The target was a 4-oxalocrotonate tautomerase domain-containing protein from bacteria.

Target sequence: MPFIHIKSLPFEQPRDISEILQRITEDFSNVSGIDKQHITVTWDLLSAGHYAVAGEVSEFQPESAHPLLVEMLLPDFNSREAIGEYIKAVAESLSRHAQIPINNLFVNCHLARSGQVFDAGEMVHW

Starting nanobody, numbered sequentially rather than by an antibody scheme: DVQLQASGGGSVQAGGSLRLSCVASQNISTFYMMGWYRQVPGSQRERVALIAARVTEYAGSVEGRFTISRDNAKNSIYLQMNNLKPEDSAVYYCRAYDGKYYWGQGTQVTVSS

In silico complex, binder last:
């Protein structure tokens, strides 16, 4: 933890997704102070046409109208201020490295409760 | 193999102060979270303070009186305990987590009225 999950349509102009994931990990680590070994970032490419906004579909990831969808998971010991800082760090890093207008991102954060995480073979408590 | 060594316990009168130290055998910047826990005989171990990167969290009973801090250069965390009360008497343990849990040996804190 933290977990950062990105969803988008395919890009007409290809992106080096692997490199972007590495850069997001580095940027988030620098902002948060969390060691990179604890940061997980995934990117799920939706099939062309499998993303509707206001009933409109697109085959490729446009610069507007179909925001990249980002879901984060953090422990609930994080303050509201820290959560806000972390959301902004992800949005800014993703925008910069993926060359996506920052106004075409949607970032949401979910909180995990102590005792509701299983990791490395054990239940995690804080 | 990670080892944590807690120290700084002792006896003090109510209203006094103590500072606990926990030294790790490895670089503490690699831990996701570290914290202080305490246990009174016959009770379960309870969280006192937590530090994770730039975030700190405290049990309500100690907030405003206790401060957790970290010194990466010394591979240590600390618990500054001010305005101590008899109910703070317990064995204090430090803990670290990096995907696996590590517990230190306890250090006794005794607060007399």
């Amino acid at each position: 933890m933290p977990f950062i999950h990105i969803k988008s349509l395919p890009f007409e102009q290809p992106r080096d997704i692997s490199e972007i994931l590495q850069r997001i990990t580095e940027d988030f680590s620098n902002v948060s102070g969390i060691d990179k070994q604890h940061i997980t970032v995934t990117w799920d490419l939706l099939s062309a046409g499998h993303y509707a906004v206001a009933g409109e579909v697109s085959e490729f990831q446009p610069e507007s109208a179909h925001p990249l969808l980002v879901e984060m998971l953090l422990p609930d010991f994080n303050s509201r201020e820290a959560i806000g800082e972390y959301i902004k760090a992800v949005a800014e890093s993703l925008s910069r490295h993926a060359q996506i207008p920052i106004n075409n991102l949607f970032v949401n954060c979910h909180l995990a409760r102590s005792g509701q995480v299983f990791d490395a073979g054990e239940m995690v408590h804080w | 193999d990670v080892q944590l060594q807690a120290s700084g316990g002792g006896s003090v009168q109510a209203g006094g102060s103590l500072r606990l130290s926990c030294v790790a055998s490895q670089n503490i910047s690699t831990f996701y979270m570290m914290g202080w826990y305490r246990q009174v005989p016959g009770s379960q171990r309870e969280r006192v303070a937590l530090i994770a990167a730039r975030v700190t969290e405290y049990a309500g009973s100690v907030e405003g009186r206790f401060t957790i801090s970290r010194d990466n250069a010394k591979n240590s965390i600390y618990l500054q305990m001010n305005n101590l009360k008899p109910e703070d008497s317990a064995v204090y343990y430090c803990r670290a987590y990096d995907g696996k849990y590590y517990w230190g040996q306890g250090t006794q804190v005794t607060v007399s009225s």

All structures and binding effects described here were predicted by computation, not measured in experiments.

The first trial made four replacements in the binder, Y32R+Y97H+G99Q+Y101I, and the model suggested that they left affinity far lower than before. In CDR1, Y32 had rested against target M1, I34, H38, P75 and F77. In CDR3, Y97 had hydrogen-bonded to target D119 and Y101 to the backbone of target H125, while G99 had only grazed the surface. The variant could not be placed reliably. Losing three tyrosines probably removed much of the fit, but no single replacement could be blamed.

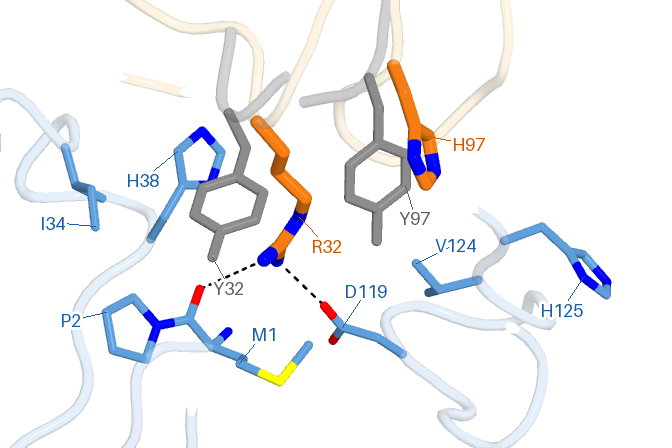
Y32R and Y97H near target M1, I34, H38, D119 and V124, with old side chains in gray, new ones in orange and target residues in blue. Each close-up shows one of several predicted models, with close polar atoms joined by dashes; the text follows the consensus of the predictions, so the two can differ.

The D98N variant seemed, in the prediction, to bind about as strongly as the parent sequence, which was still the starting design. Aspartate and asparagine at this CDR3 position both merely brushed target H38, so the charge apparently mattered little. The replacement was not kept.

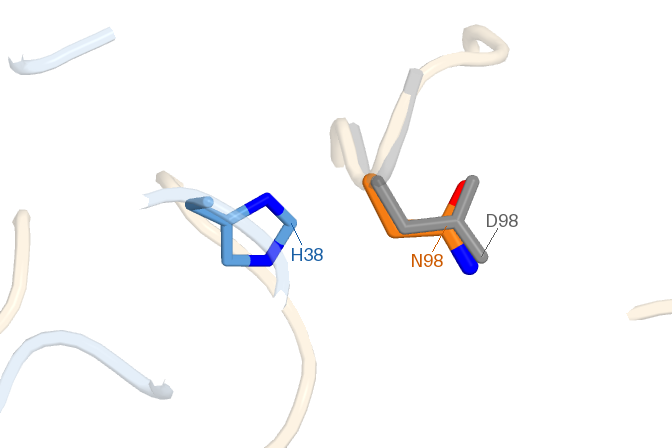
D98N beside target H38.

Modeling suggested that Y97F greatly loosened binding relative to the parent sequence. The tyrosine had leaned on target V124 and hydrogen-bonded to target D119, whereas the phenylalanine variant had no dependable binding arrangement. Because the two side chains differ only by a hydroxyl, that group appeared important in the starting design, plausibly as a partner for the D119 carboxylate.

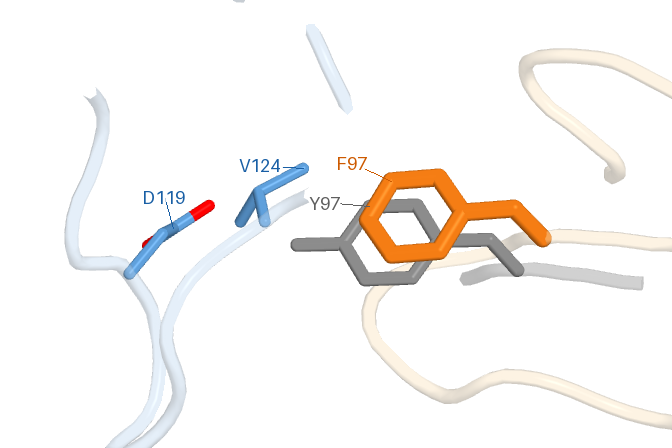
Y97F with target D119 and V124.

When E57D was assessed, the binder was predicted to outperform the parent sequence. This CDR2 residue lay against target F77 before and after, keeping its charge while becoming one methylene shorter. Elsewhere, binder framework residue R47 lost its hydrogen bond to the backbone of target W126. These contacts did not explain the gain. E57D was carried forward into the parent sequence.

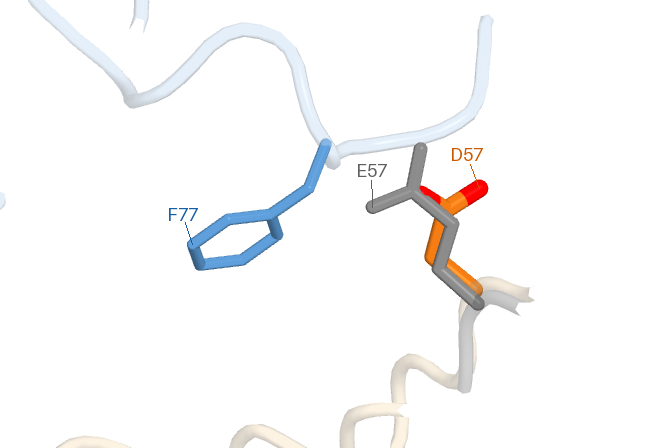
E57D next to target F77.

Carrying L50K, the nanobody was expected to be a much weaker binder than the new parent sequence. The CDR2 leucine had nestled against target F77 and W126, and with lysine the model found no convincing complex. A likely reason was the cost of moving a charged amine out of water into a site between two aromatic side chains.

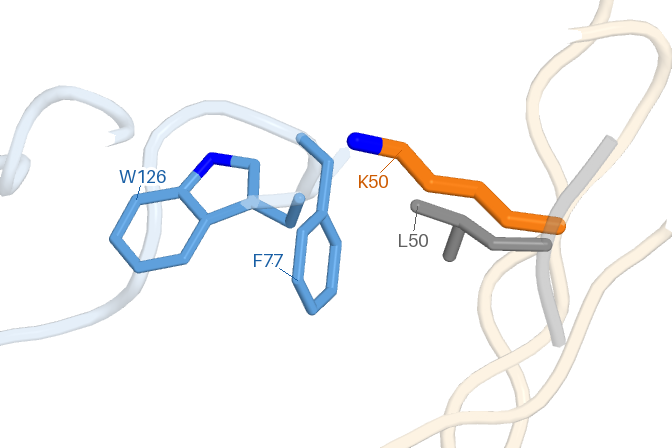
L50K with target F77 and W126.

The next trial evaluated A53G, which gave a tighter predicted binder than the parent sequence. Alanine in CDR2 had pressed on target G33 and I34, while glycine only skimmed those residues and target S32. However, the neighboring binder residue R54 gained a backbone-to-backbone hydrogen bond with S32. Removing the methyl group may have given the loop the room or flexibility to form that bond. A53G joined E57D in the parent sequence.

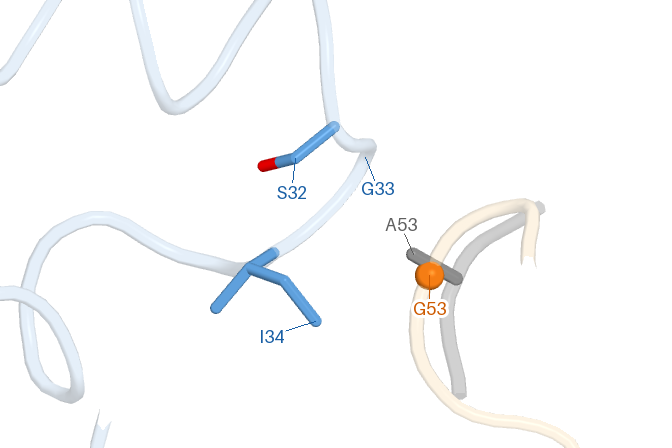
A53G alongside target S32, G33 and I34.

The model indicated that T30S left affinity about where it had been. This CDR1 position made a backbone hydrogen bond with target H38 whether it held threonine or serine, so the extra methyl of threonine seemed dispensable. The parent sequence kept T30.

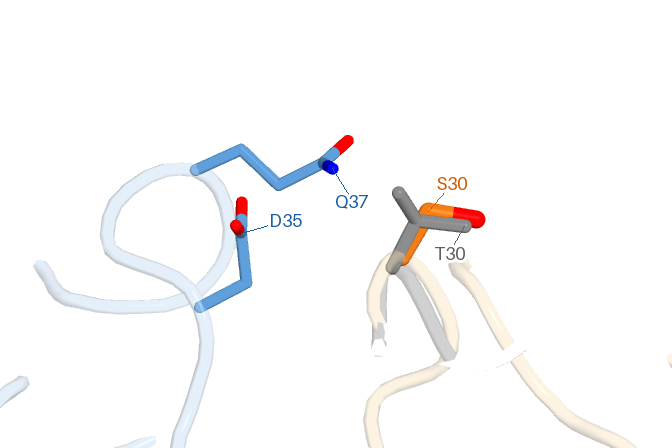
T30S near target D35 and Q37.

The S29T+F31T+Y32F+Y101I variant appeared in the model to bind less strongly than the parent sequence. Binder F32 still met target M1, I34, H38 and F77, but lacked the tyrosine's contact with target P75 and the backbone hydrogen bond to H38. Binder I101 gave up the bond to the backbone of target H125 and only grazed target E122. Position 29 lost its faint contact with target D35, and position 31 stayed marginal. New contacts from binder T30 to target D35 and Q37, and from binder M33 to target F77, evidently did not compensate. The loss could not be assigned to one replacement.

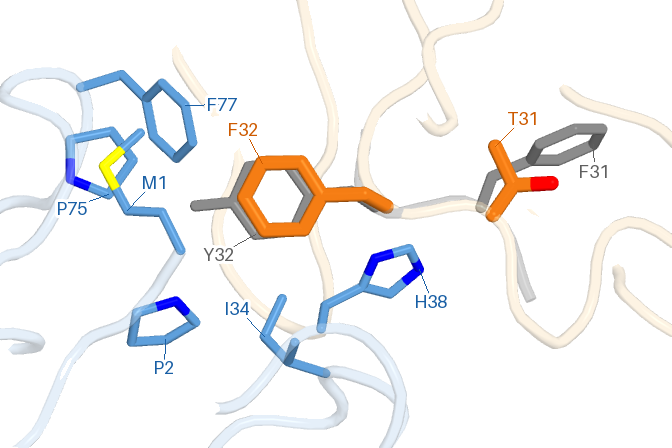
Y32F and F31T among target M1, P2, I34, H38, P75 and F77.

The modeled complex suggested that Y97L loosened binding compared with the parent sequence. By this stage binder Y97 rested on target V124 without its earlier hydrogen bond to target D119. Leucine hardly reached V124, although binder Y101 gained packing against target H125. Together with Y97F, this implied that hydrophobicity alone was insufficient here, and that tyrosine's full length and polar tip suited the site.

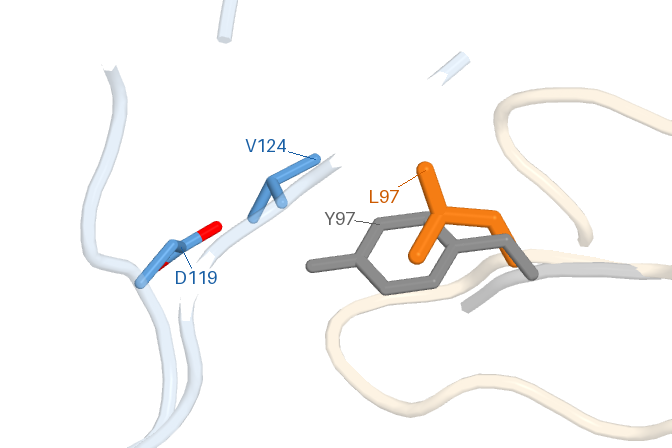
Y97L with target D119 and V124.

On assessment of M33F, the binder was predicted to perform like the parent sequence. Methionine in CDR1 had contacted target W126, and phenylalanine reached both W126 and target F77. At the same time binder Y32 lost its own contact with F77, so one interaction may simply have been traded for another. The replacement was not adopted in this trial.

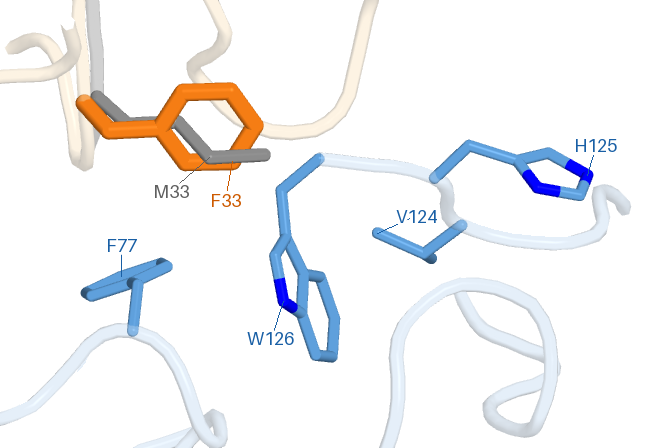
M33F with target F77, V124, H125 and W126.

With V55P, the nanobody was computed to be a far weaker binder than the parent sequence. The CDR2 valine had sat against target F77 and N78, whereas proline met target A82 and Y86 instead. Proline restricts the backbone and lacks an amide hydrogen, so it may have reshaped the loop and drawn this position away from F77.

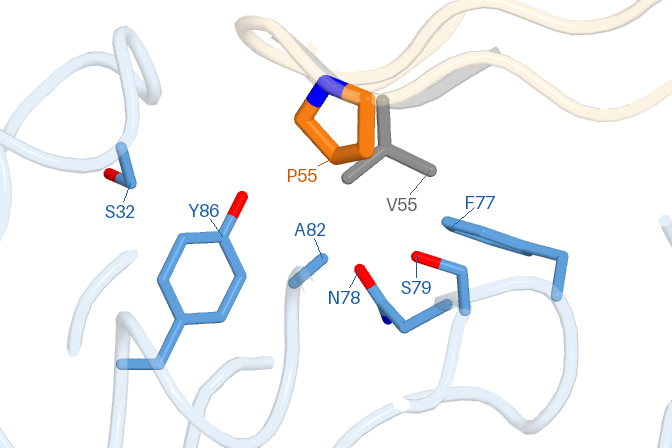
V55P among target F77, N78, A82 and Y86.

S29G was evaluated next, and predicted binding was about as tight as that of the parent sequence. Both residues made only glancing contact with target D35, which suggested that this CDR1 side chain contributed little. The parent sequence retained serine.

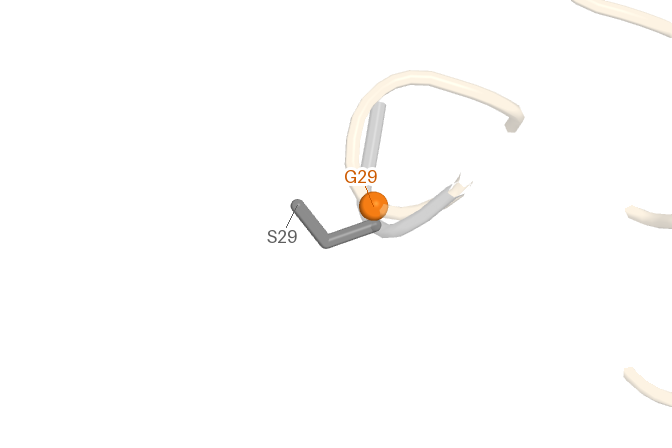
S29G, with no target residue close enough to be drawn.

According to the model, G53V left affinity far lower than before. Valine restored the packing on target G33 and I34 that alanine had once provided. Yet binder R54 lost both its backbone hydrogen bond and its packing with target S32, and binder D57 lost contact with target F77. With glycine favored over both alanine and valine, a side chain here seemed to act as a wedge, making local contacts while holding the rest of CDR2 away.

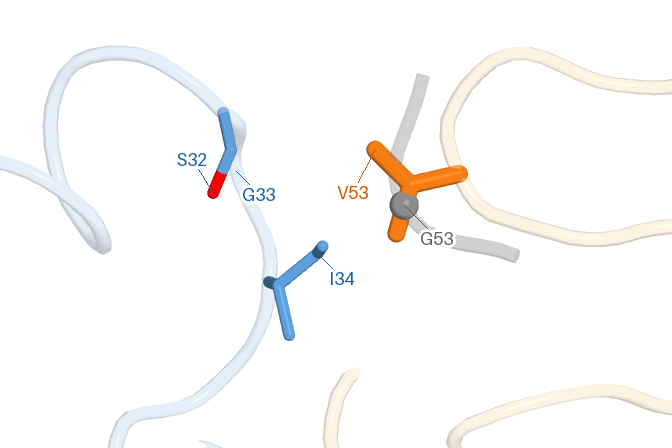
G53V alongside target S32, G33 and I34.

The A52L variant seemed, as modeled, to bind less strongly than the parent sequence. Alanine in CDR2 had touched only target F77, and leucine extended to target I34 and P75 as well. Binder Y32, however, lost its packing on P75 and F77. The larger side chain probably competed for space that the tyrosine had used to better effect.

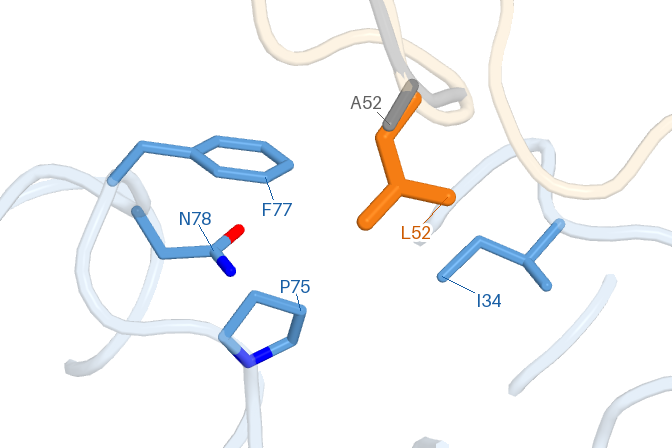
A52L near target I34, P75, F77 and N78.

The computed complex suggested that F31Y did not appreciably change binding relative to the parent sequence. Either ring at this CDR1 position only brushed target H38, and the added hydroxyl found no steady partner on the target. The replacement was set aside.

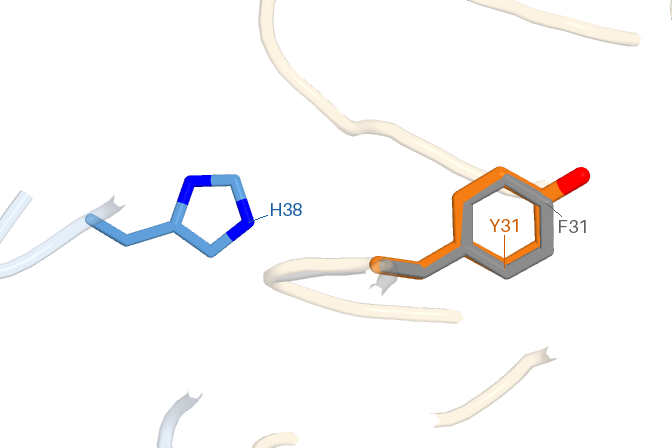
F31Y beside target H38.

Y32T was then assessed, and the binder was predicted to underperform the parent sequence by a wide margin. Tyrosine had spanned target M1, I34, H38, P75 and F77. Threonine hydrogen-bonded to H38 and lay against it, but reached none of the others. A small polar side chain apparently could not stand in for a ring covering this largely nonpolar patch.

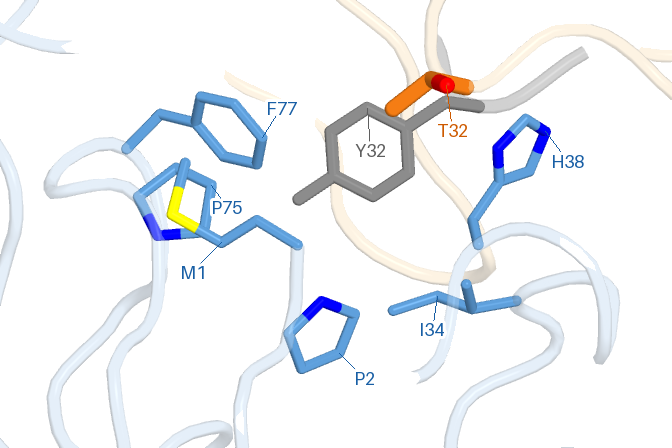
Y32T among target M1, P2, I34, H38, P75 and F77.

Carrying T30S+M33F+R54V+Y101S, the nanobody was predicted to be a stronger binder than the parent sequence. In CDR2, V54 gave up arginine's hydrogen bond to the backbone of target V31, but kept the backbone bond and packing with target S32 and added contact with target Y86. Binder S30 made backbone hydrogen bonds with target Q37 as well as H38. Binder F33 again reached target F77 and W126 as binder Y32 let go of F77, while S101 lost the tyrosine's bond to target H125 and had no lasting contact.

T30S and M33F had each been neutral alone, which made the nonpolar contact between valine and Y86 a plausible source of the gain. However, neither R54V nor Y101S was tried separately, and the replacements may have acted together. All four were kept.

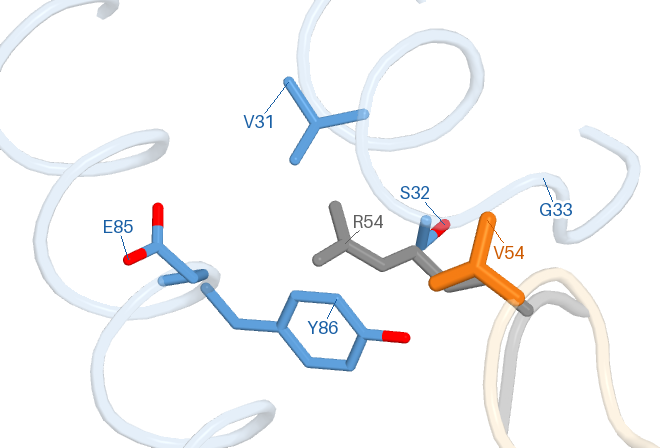
R54V with target V31, S32, G33, E85 and Y86.

The best design overall carried T30S+M33F+A53G+R54V+E57D+Y101S. It was predicted to bind far better than the starting nanobody, through a confidently modeled interface.

Final sequence: DVQLQASGGGSVQAGGSLRLSCVASQNISSFYFMGWYRQVPGSQRERVALIAGVVTDYAGSVEGRFTISRDNAKNSIYLQMNNLKPEDSAVYYCRAYDGKSYWGQGTQVTVSS

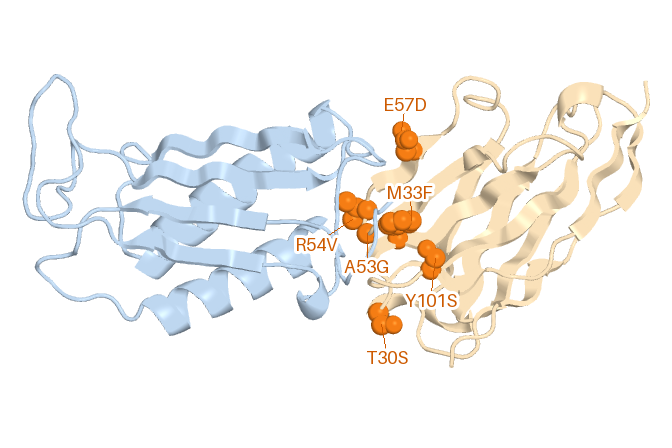
The whole final complex, with the target in pale blue, the binder in pale orange and the side chains that differ from the start as orange spheres.

Taken together, the predictions favored a binder that covered the target's nonpolar surface without crowding its own loops. They preferred tyrosine at binder position 32, against target M1, P2, I34, H38 and P75, and tyrosine at position 97, against target V124. Target F77 was surrounded by binder F33, L50, A52, V55 and D57. In that cluster, the model favored nonpolar leucine at 50, small alanine at 52, valine at 55 and the shorter acid at 57, while accepting methionine or phenylalanine at 33.

Hydrogen bonds involving the backbone completed the favored interface, linking binder S30 to target Q37 and H38, binder V54 to target S32, and binder R47 and R95 to target W126 and H125, respectively. Glycine at 53 appeared to permit the bond to S32. Binder positions 29, 30, 31 and 98 tolerated modest changes, and the best design did without tyrosine at 101. The predictions argued against shrinking Y32, exchanging Y97 for a purely hydrophobic residue, placing a positive charge at 50 or proline at 55, and adding bulk at 52 or 53, even when that bulk made new contacts of its own.